# A nanobody against a helical face of a lactose/cellobiose IIA subunit

The surface covered by this nanobody was largely helical, with aromatic and aliphatic side chains set among charged and polar ones. It belongs to the lactose/cellobiose-specific IIA subunit of a phosphotransferase system (PTS) from Bacillota. All structures and effects on binding here are a prediction model's plausible guesses, and none was measured.

Target sequence: MEDIETLLMQIISYSGDCKSSCIEALDLFKEEDYSQANSKLESAYNSLLKAKKIHAKLLSESVDSSTMQISLFLVHAEDQMMSAETIITLVRKFLEIIKKEEGKSND

Starting nanobody: QVQLVESGGGSVQAGGSLRLSCAASGNIDILDVVGWFRQAPGKEREGVAALDLDSGSTYYADSVKGRFTVSLDNAKNTVYLQMNSLKPEDTALYYCAANLFARPSQALKAGVYIYWGQGTQVTVSA

Numbering runs sequentially along each chain and follows no antibody scheme. At the start, the binder's third complementarity-determining loop, CDR3, supplied most of the interface. Its L100 lay against target L41, E42 and Y45, and its F101 against target F29, L95 and K99. Binder D32 in CDR1 and D52 in CDR2 formed salt bridges with target K99.

Each design was made from, and compared with, the best one so far, called the reference. All substitutions were in the binder.

## 1. I114F

The binder with I114F was predicted to bind less avidly than the starting nanobody, which remained the reference. In CDR3, isoleucine had rested on target N38 and E42, whereas phenylalanine met S39 and E42. Binder N99 also left target N38, and the binder's L100 backbone lost its hydrogen bond to target R92, suggesting that the ring displaced the loop.

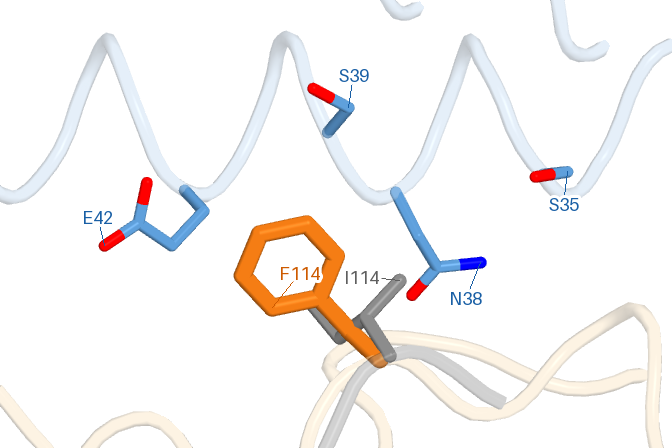
I114F with target S35, N38, S39 and E42, showing the old side chain in gray, the new one in orange and target residues in blue. Throughout, dashed lines are the polar contacts of just the one model drawn; the text goes by what most predictions agree on, which may be fewer bonds.

## 2. D32Q

D32Q left predicted affinity about where it was, and was not kept. Neutral glutamine in CDR1 only grazed target K99, where aspartate had formed a salt bridge, and binder G111 lost its backbone hydrogen bond to target S35. Binder D52 may have been enough to satisfy the lysine's charge.

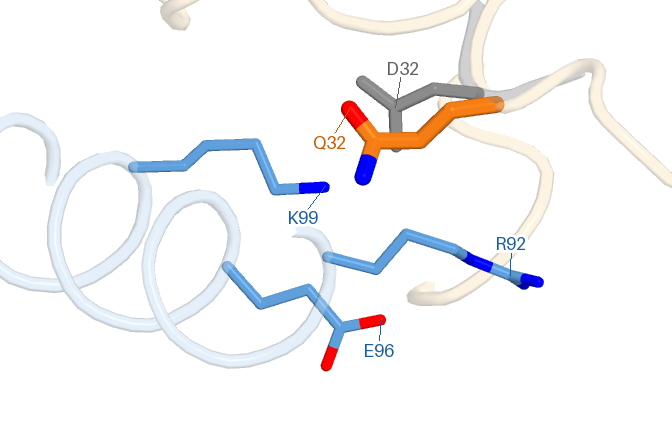
D32Q with target R92, E96 and K99.

## 3. F101H

Compared with the reference, F101H produced roughly equivalent modelled binding and was not adopted. Histidine preserved this CDR3 position's packing against target F29, L95 and K99 and its backbone hydrogen bond to target N38. A smaller, more polar aromatic ring could apparently do the same job.

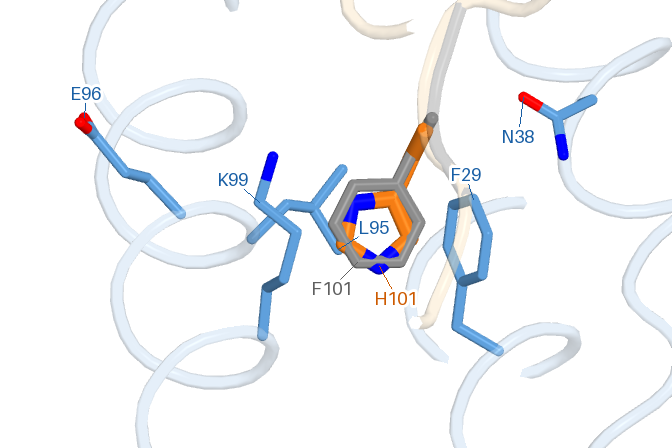
F101H among target F29, N38, L95 and K99.

## 4. L31Y, D54E and V112L

The variant with L31Y, D54E and V112L was predicted to bind far worse and was dropped. Previously, L31 in CDR1 had brushed target R92, D54 in CDR2 had brushed target K99, and V112 in CDR3 had leaned on target Y34. Every replacement was larger, so crowding is conceivable, but the new complex could not be modelled reliably and no single substitution can be blamed.

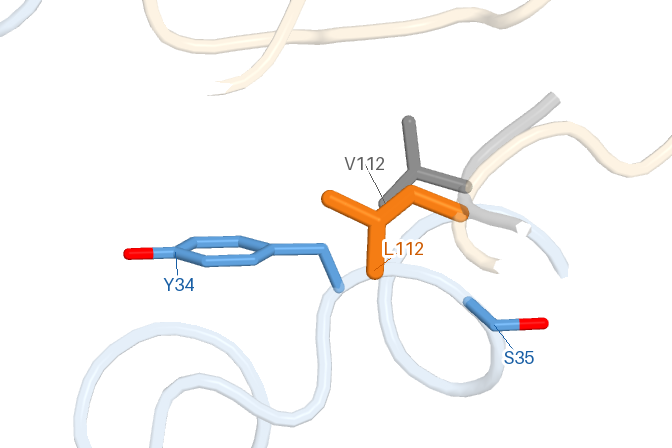
V112L near target Y34 and S35.

## 5. P104V

For P104V, computed binding held about steady, and proline stayed. This CDR3 proline had touched target K99 and E102. Valine gave up the lysine but still met the glutamate and added a backbone hydrogen bond to it, perhaps an even exchange. Unlike proline, valine has a backbone NH to donate.

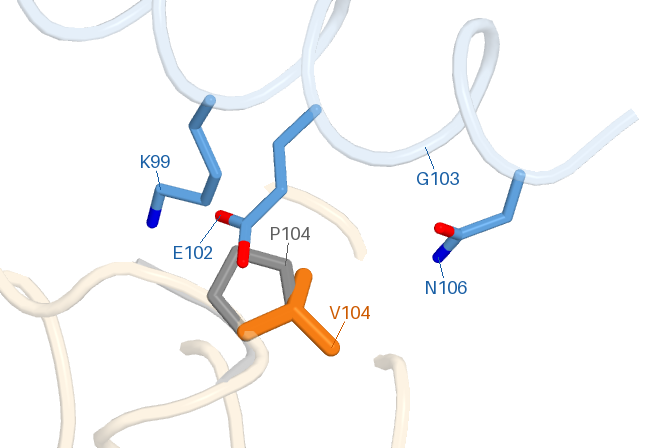
P104V with target K99, E102, G103 and N106.

## 6. S105Y

The binder with S105Y was expected to bind more avidly and became the reference. Serine in CDR3 had hydrogen-bonded to target E102 through its side chain and backbone, while tyrosine merely skimmed target Y34. Binder A102 gained a backbone hydrogen bond to target K99, but binder N99 and P104 lost their packing against target N38 and E102, respectively. These contacts do not readily explain the gain.

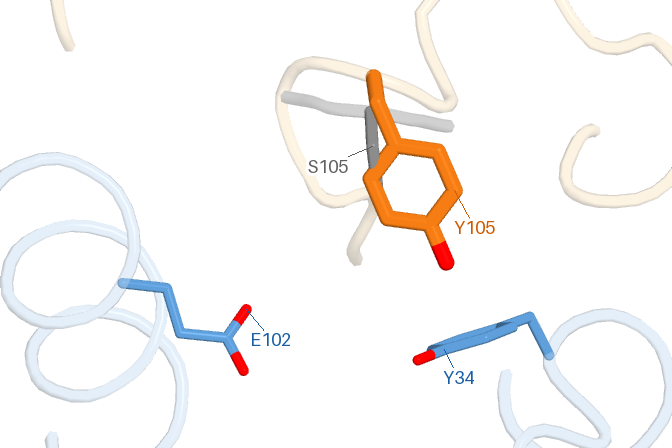
S105Y with target Y34 and E102.

## 7. V112R

V112R sharply weakened predicted affinity and was discarded. In the reference, this CDR3 valine made only glancing contact with target Y34 and N38. A long, charged arginine may have been hard to accommodate there, although the binder's placement was too uncertain to tell.

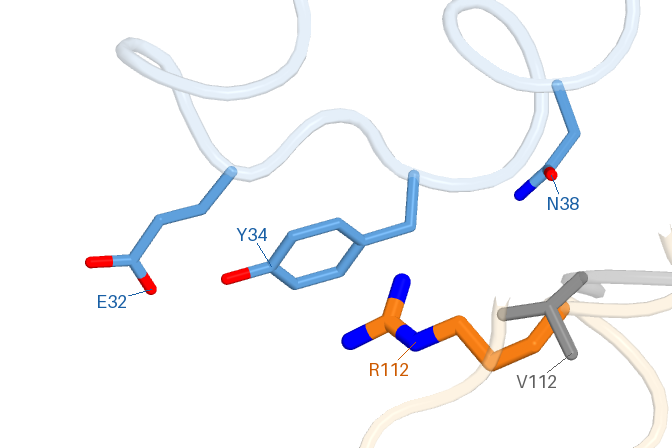
V112R near target E32, Y34 and N38.

## 8. N99T, R103L and Q106R

Together, N99T, R103L and Q106R in CDR3 produced tighter modelled binding than the reference, and all were carried forward. Threonine hydrogen-bonded to target N38, which asparagine had scarcely reached. At binder position 103, leucine gave up arginine's hydrogen bond to target Y34 and salt bridge to target E102, instead packing against target Y34, I98 and E102. Binder R106 lay on target Y34 as glutamine had.

The binder's backbone also gained a hydrogen bond from V112 to target N38 and lost the one from A102 to target K99. Better polar pairing and added nonpolar contact may have helped, but the substitutions were not tested separately.

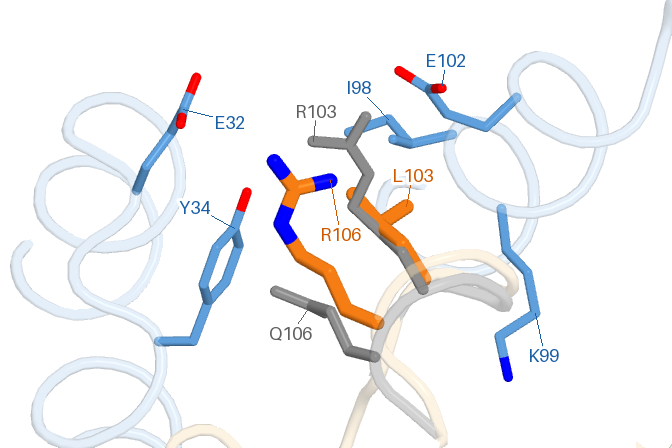
R103L and Q106R with target E32, Y34, I98, K99 and E102.

## 9. S55D

The S55D variant was predicted to bind about equally well and was not retained. Neither serine nor aspartate at this CDR2 position made lasting contact with the target, which probably explains why the added charge mattered little. Binder L103 lost its packing against target Y34 at no evident cost.

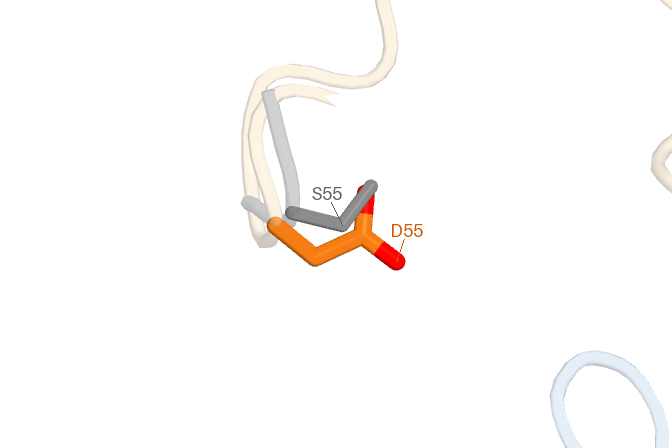
S55D, with no target residue close enough to draw.

## 10. F101Y, A102Q and R106T

For F101Y, A102Q and R106T in CDR3, computed binding was much lower, so the reference stood. Tyrosine kept phenylalanine's contacts and added a hydrogen bond to the backbone of target L95. Glutamine's backbone bonded to target K99, which alanine had only grazed. However, threonine lost arginine's hold on target Y34, and binder V112 lost its backbone bond to target N38. Those losses may have outweighed the new hydrogen bonds.

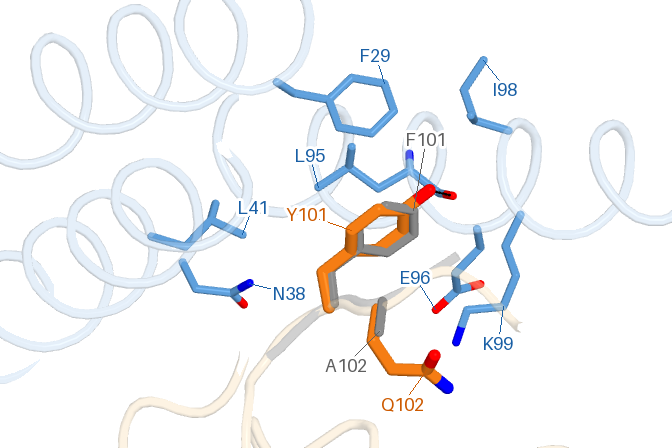
F101Y and A102Q with target F29, N38, L95 and K99.

## 11. V33A, T99E and Y105I

The binder with V33A, T99E and Y105I was expected to bind far less avidly and was set aside. V33 in CDR1 and Y105 in CDR3 had lightly touched target K99 and E102, respectively, while binder T99 had hydrogen-bonded to target N38. A longer, charged glutamate might have disrupted that bond, but no dependable structure emerged to test the idea.

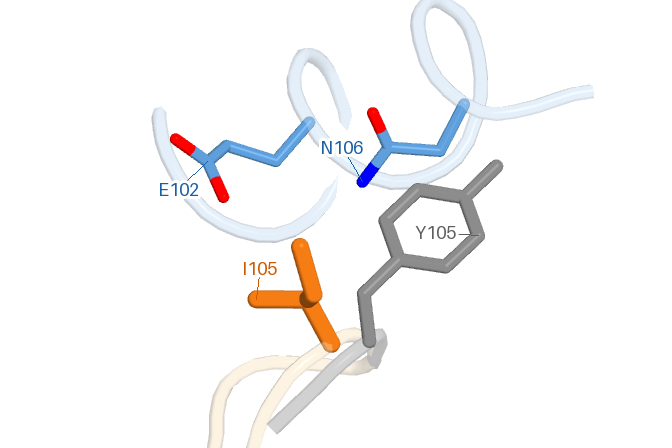
Y105I near target E102 and N106.

## 12. D32E, F101L and R106P

Combining D32E, F101L and R106P greatly weakened predicted affinity, and none was kept. The original residues had supplied, respectively, a salt bridge to target K99, a ring against target F29, L95 and K99, and packing against target Y34. Proline could have strained CDR3, and leucine lacks a flat aromatic face, but the uncertain binding geometry left the cause unresolved.

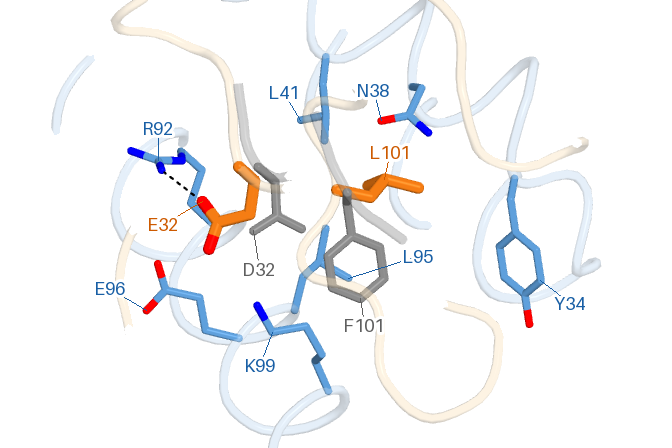
F101L and D32E with target N38, R92, L95, E96 and K99.

## 13. L31D, R106M and G111Q

Relative to the reference, L31D, R106M and G111Q produced much looser modelled binding and were dropped. In CDR3, methionine preserved packing against target Y34, glutamine stayed as marginal to target Y34 and S35 as glycine, and L103 gained contact with target K99. In CDR1, aspartate brushed target R92 where leucine had made no stable contact, while I30 left target Y45 and D32 lost its salt bridge to target K99. This suggests a disturbed CDR1 without isolating the substitution responsible.

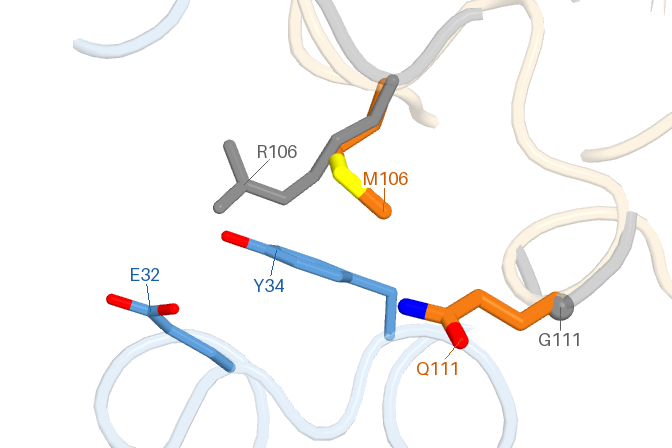
R106M and G111Q with target E32 and Y34.

## 14. F101L, Y105F and Y115R

The variant with F101L, Y105F and Y115R in CDR3 was predicted to bind far worse and was not adopted. Binder L101 retained phenylalanine's partners, and F105, like tyrosine, hardly met target E102. Binder R115 replaced tyrosine's packing and hydrogen bond at target E42 with a salt bridge, while binder L103 added contacts with target F29 and K99. The contacts offer no clear reason for so large a decline.

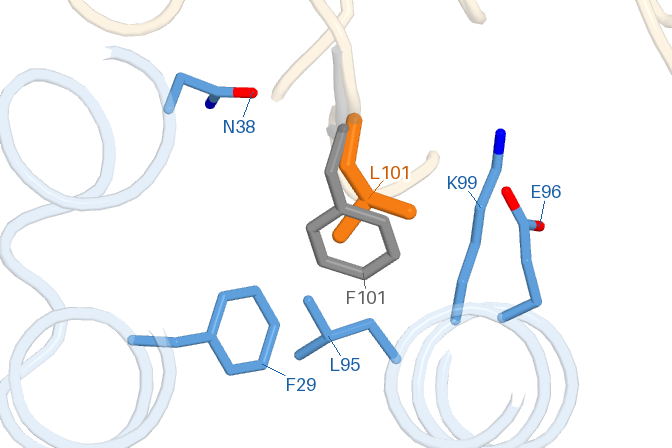
F101L among target F29, N38, L95 and K99.

## 15. Y105S

For Y105S, computed binding was higher, making this design the reference. Restoring serine in CDR3 replaced tyrosine's faint contact with target E102 with side-chain and backbone hydrogen bonds, as suits a small hydroxyl group beside a carboxylate. The opposite substitution had been favored in design 6, before N99T, R103L and Q106R, so the preference here apparently depended on the surrounding loop.

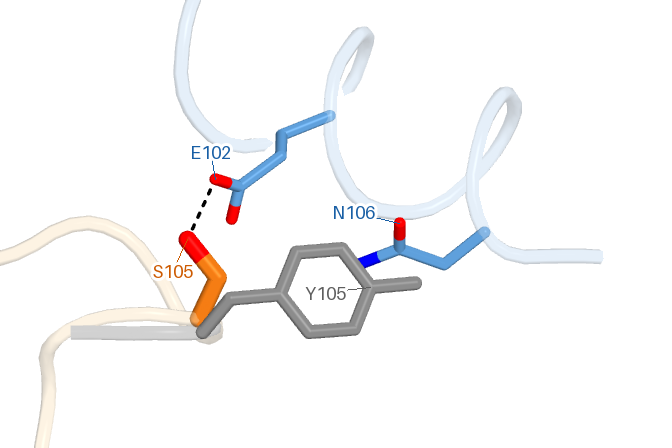
Y105S with target E102 and N106.

## 16. L100W

The binder with L100W was expected to bind much less avidly, so leucine stayed. This CDR3 leucine had fitted against target L41, E42 and Y45, with backbone hydrogen bonds to target N38 and R92. Tryptophan packed against target L41 and R92 and kept only the bond to N38. The bulky indole probably could not settle where the branched leucine did.

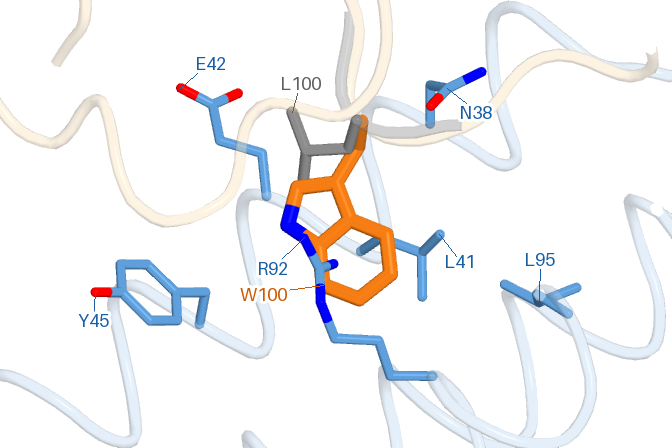
L100W among target N38, L41, E42, Y45 and R92.

## 17. I30F, L100P and L103F

Together, I30F, L100P and L103F markedly weakened predicted affinity and were discarded. F30 in CDR1 still met target Y45, and F103 in CDR3 extended leucine's packing from target I98 and E102 to F29, Y34 and K99 as well. Binder P100, however, merely rested on target N38, losing leucine's packing partners and backbone hydrogen bonds. Proline, with its constrained backbone, is the likeliest cause, though it was not tested alone.

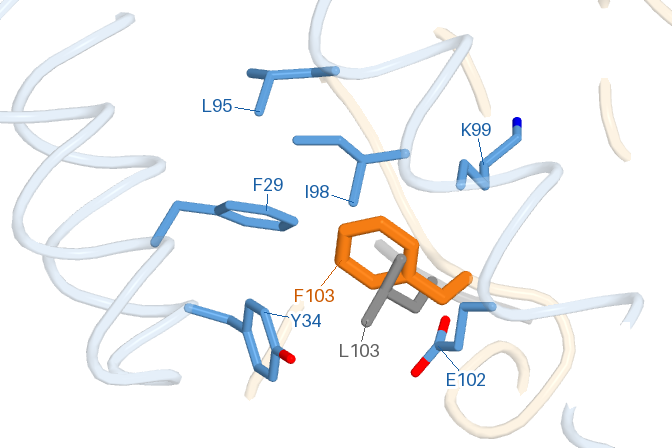
L103F with target F29, Y34, I98, K99 and E102.

## 18. A107M

Compared with the reference, A107M produced about equivalent modelled binding and was not kept. Alanine at this CDR3 position had no persistent target contact, and methionine only just reached target K99, presumably too lightly to matter.

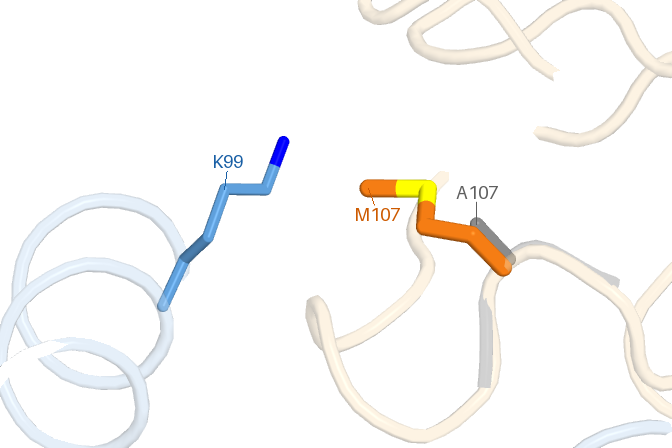
A107M near target K99.

## 19. G111Y

The G111Y variant was predicted to bind about as well as the reference, and glycine stayed. In CDR3, glycine's backbone had hydrogen-bonded to the backbone of target S35, whereas tyrosine lay against target Y34. The aromatic contact may have offset the lost bond.

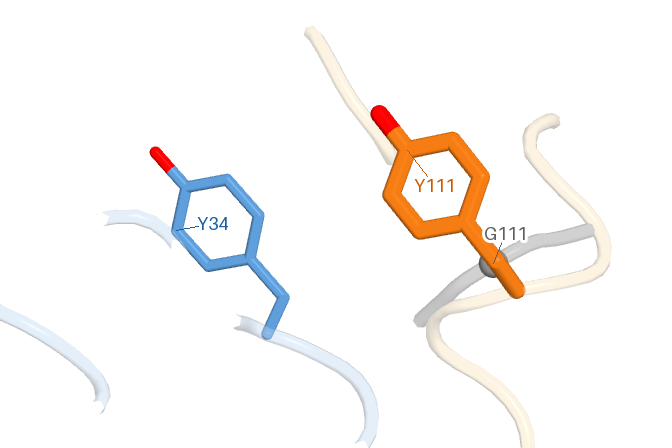
G111Y beside target Y34.

## What this target wants from a binder

The best overall was design 15, predicted to bind far better than the start and modelled with a confident interface. It carried N99T, R103L and Q106R, with position 105 back at its original serine.

Final nanobody: QVQLVESGGGSVQAGGSLRLSCAASGNIDILDVVGWFRQAPGKEREGVAALDLDSGSTYYADSVKGRFTVSLDNAKNTVYLQMNSLKPEDTALYYCAATLFALPSRALKAGVYIYWGQGTQVTVSA

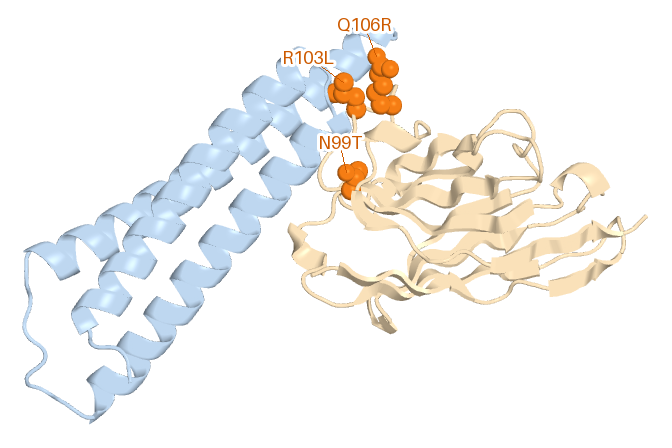
The final complex, with the target in pale blue, the binder in pale orange and side chains that differ from the start as orange spheres.

The predictions favored a CDR3 with well-fitted packing at its center: leucine at 100 against target L41, E42 and Y45, and an aromatic ring at 101 against target F29, L95 and K99, where histidine did about as well as phenylalanine. As a group, they also favored a small hydrogen-bonding residue at binder 99 for target N38, a nonpolar one at 103 for target I98, and arginine at 106, which in the final model lay on target Y34 and formed a salt bridge with target E32. In that setting, binder S105 suited target E102.

Around this center, binder I30 covered target Y45, binder I114 and Y115 met target E42, and binder D32 and D52 paired with target K99, although the charge at 32 appeared dispensable in the starting design.

The predictions argued against tryptophan at binder 100, arginine at 112 and phenylalanine at 114, each tested alone. Proline at 100 and leucine at 101 were suspect only from combinations. Overall, they favored preserving the fit of CDR3 around target Y34 and N38, since an extra hydrogen bond or a broader contact elsewhere did not reliably improve a design.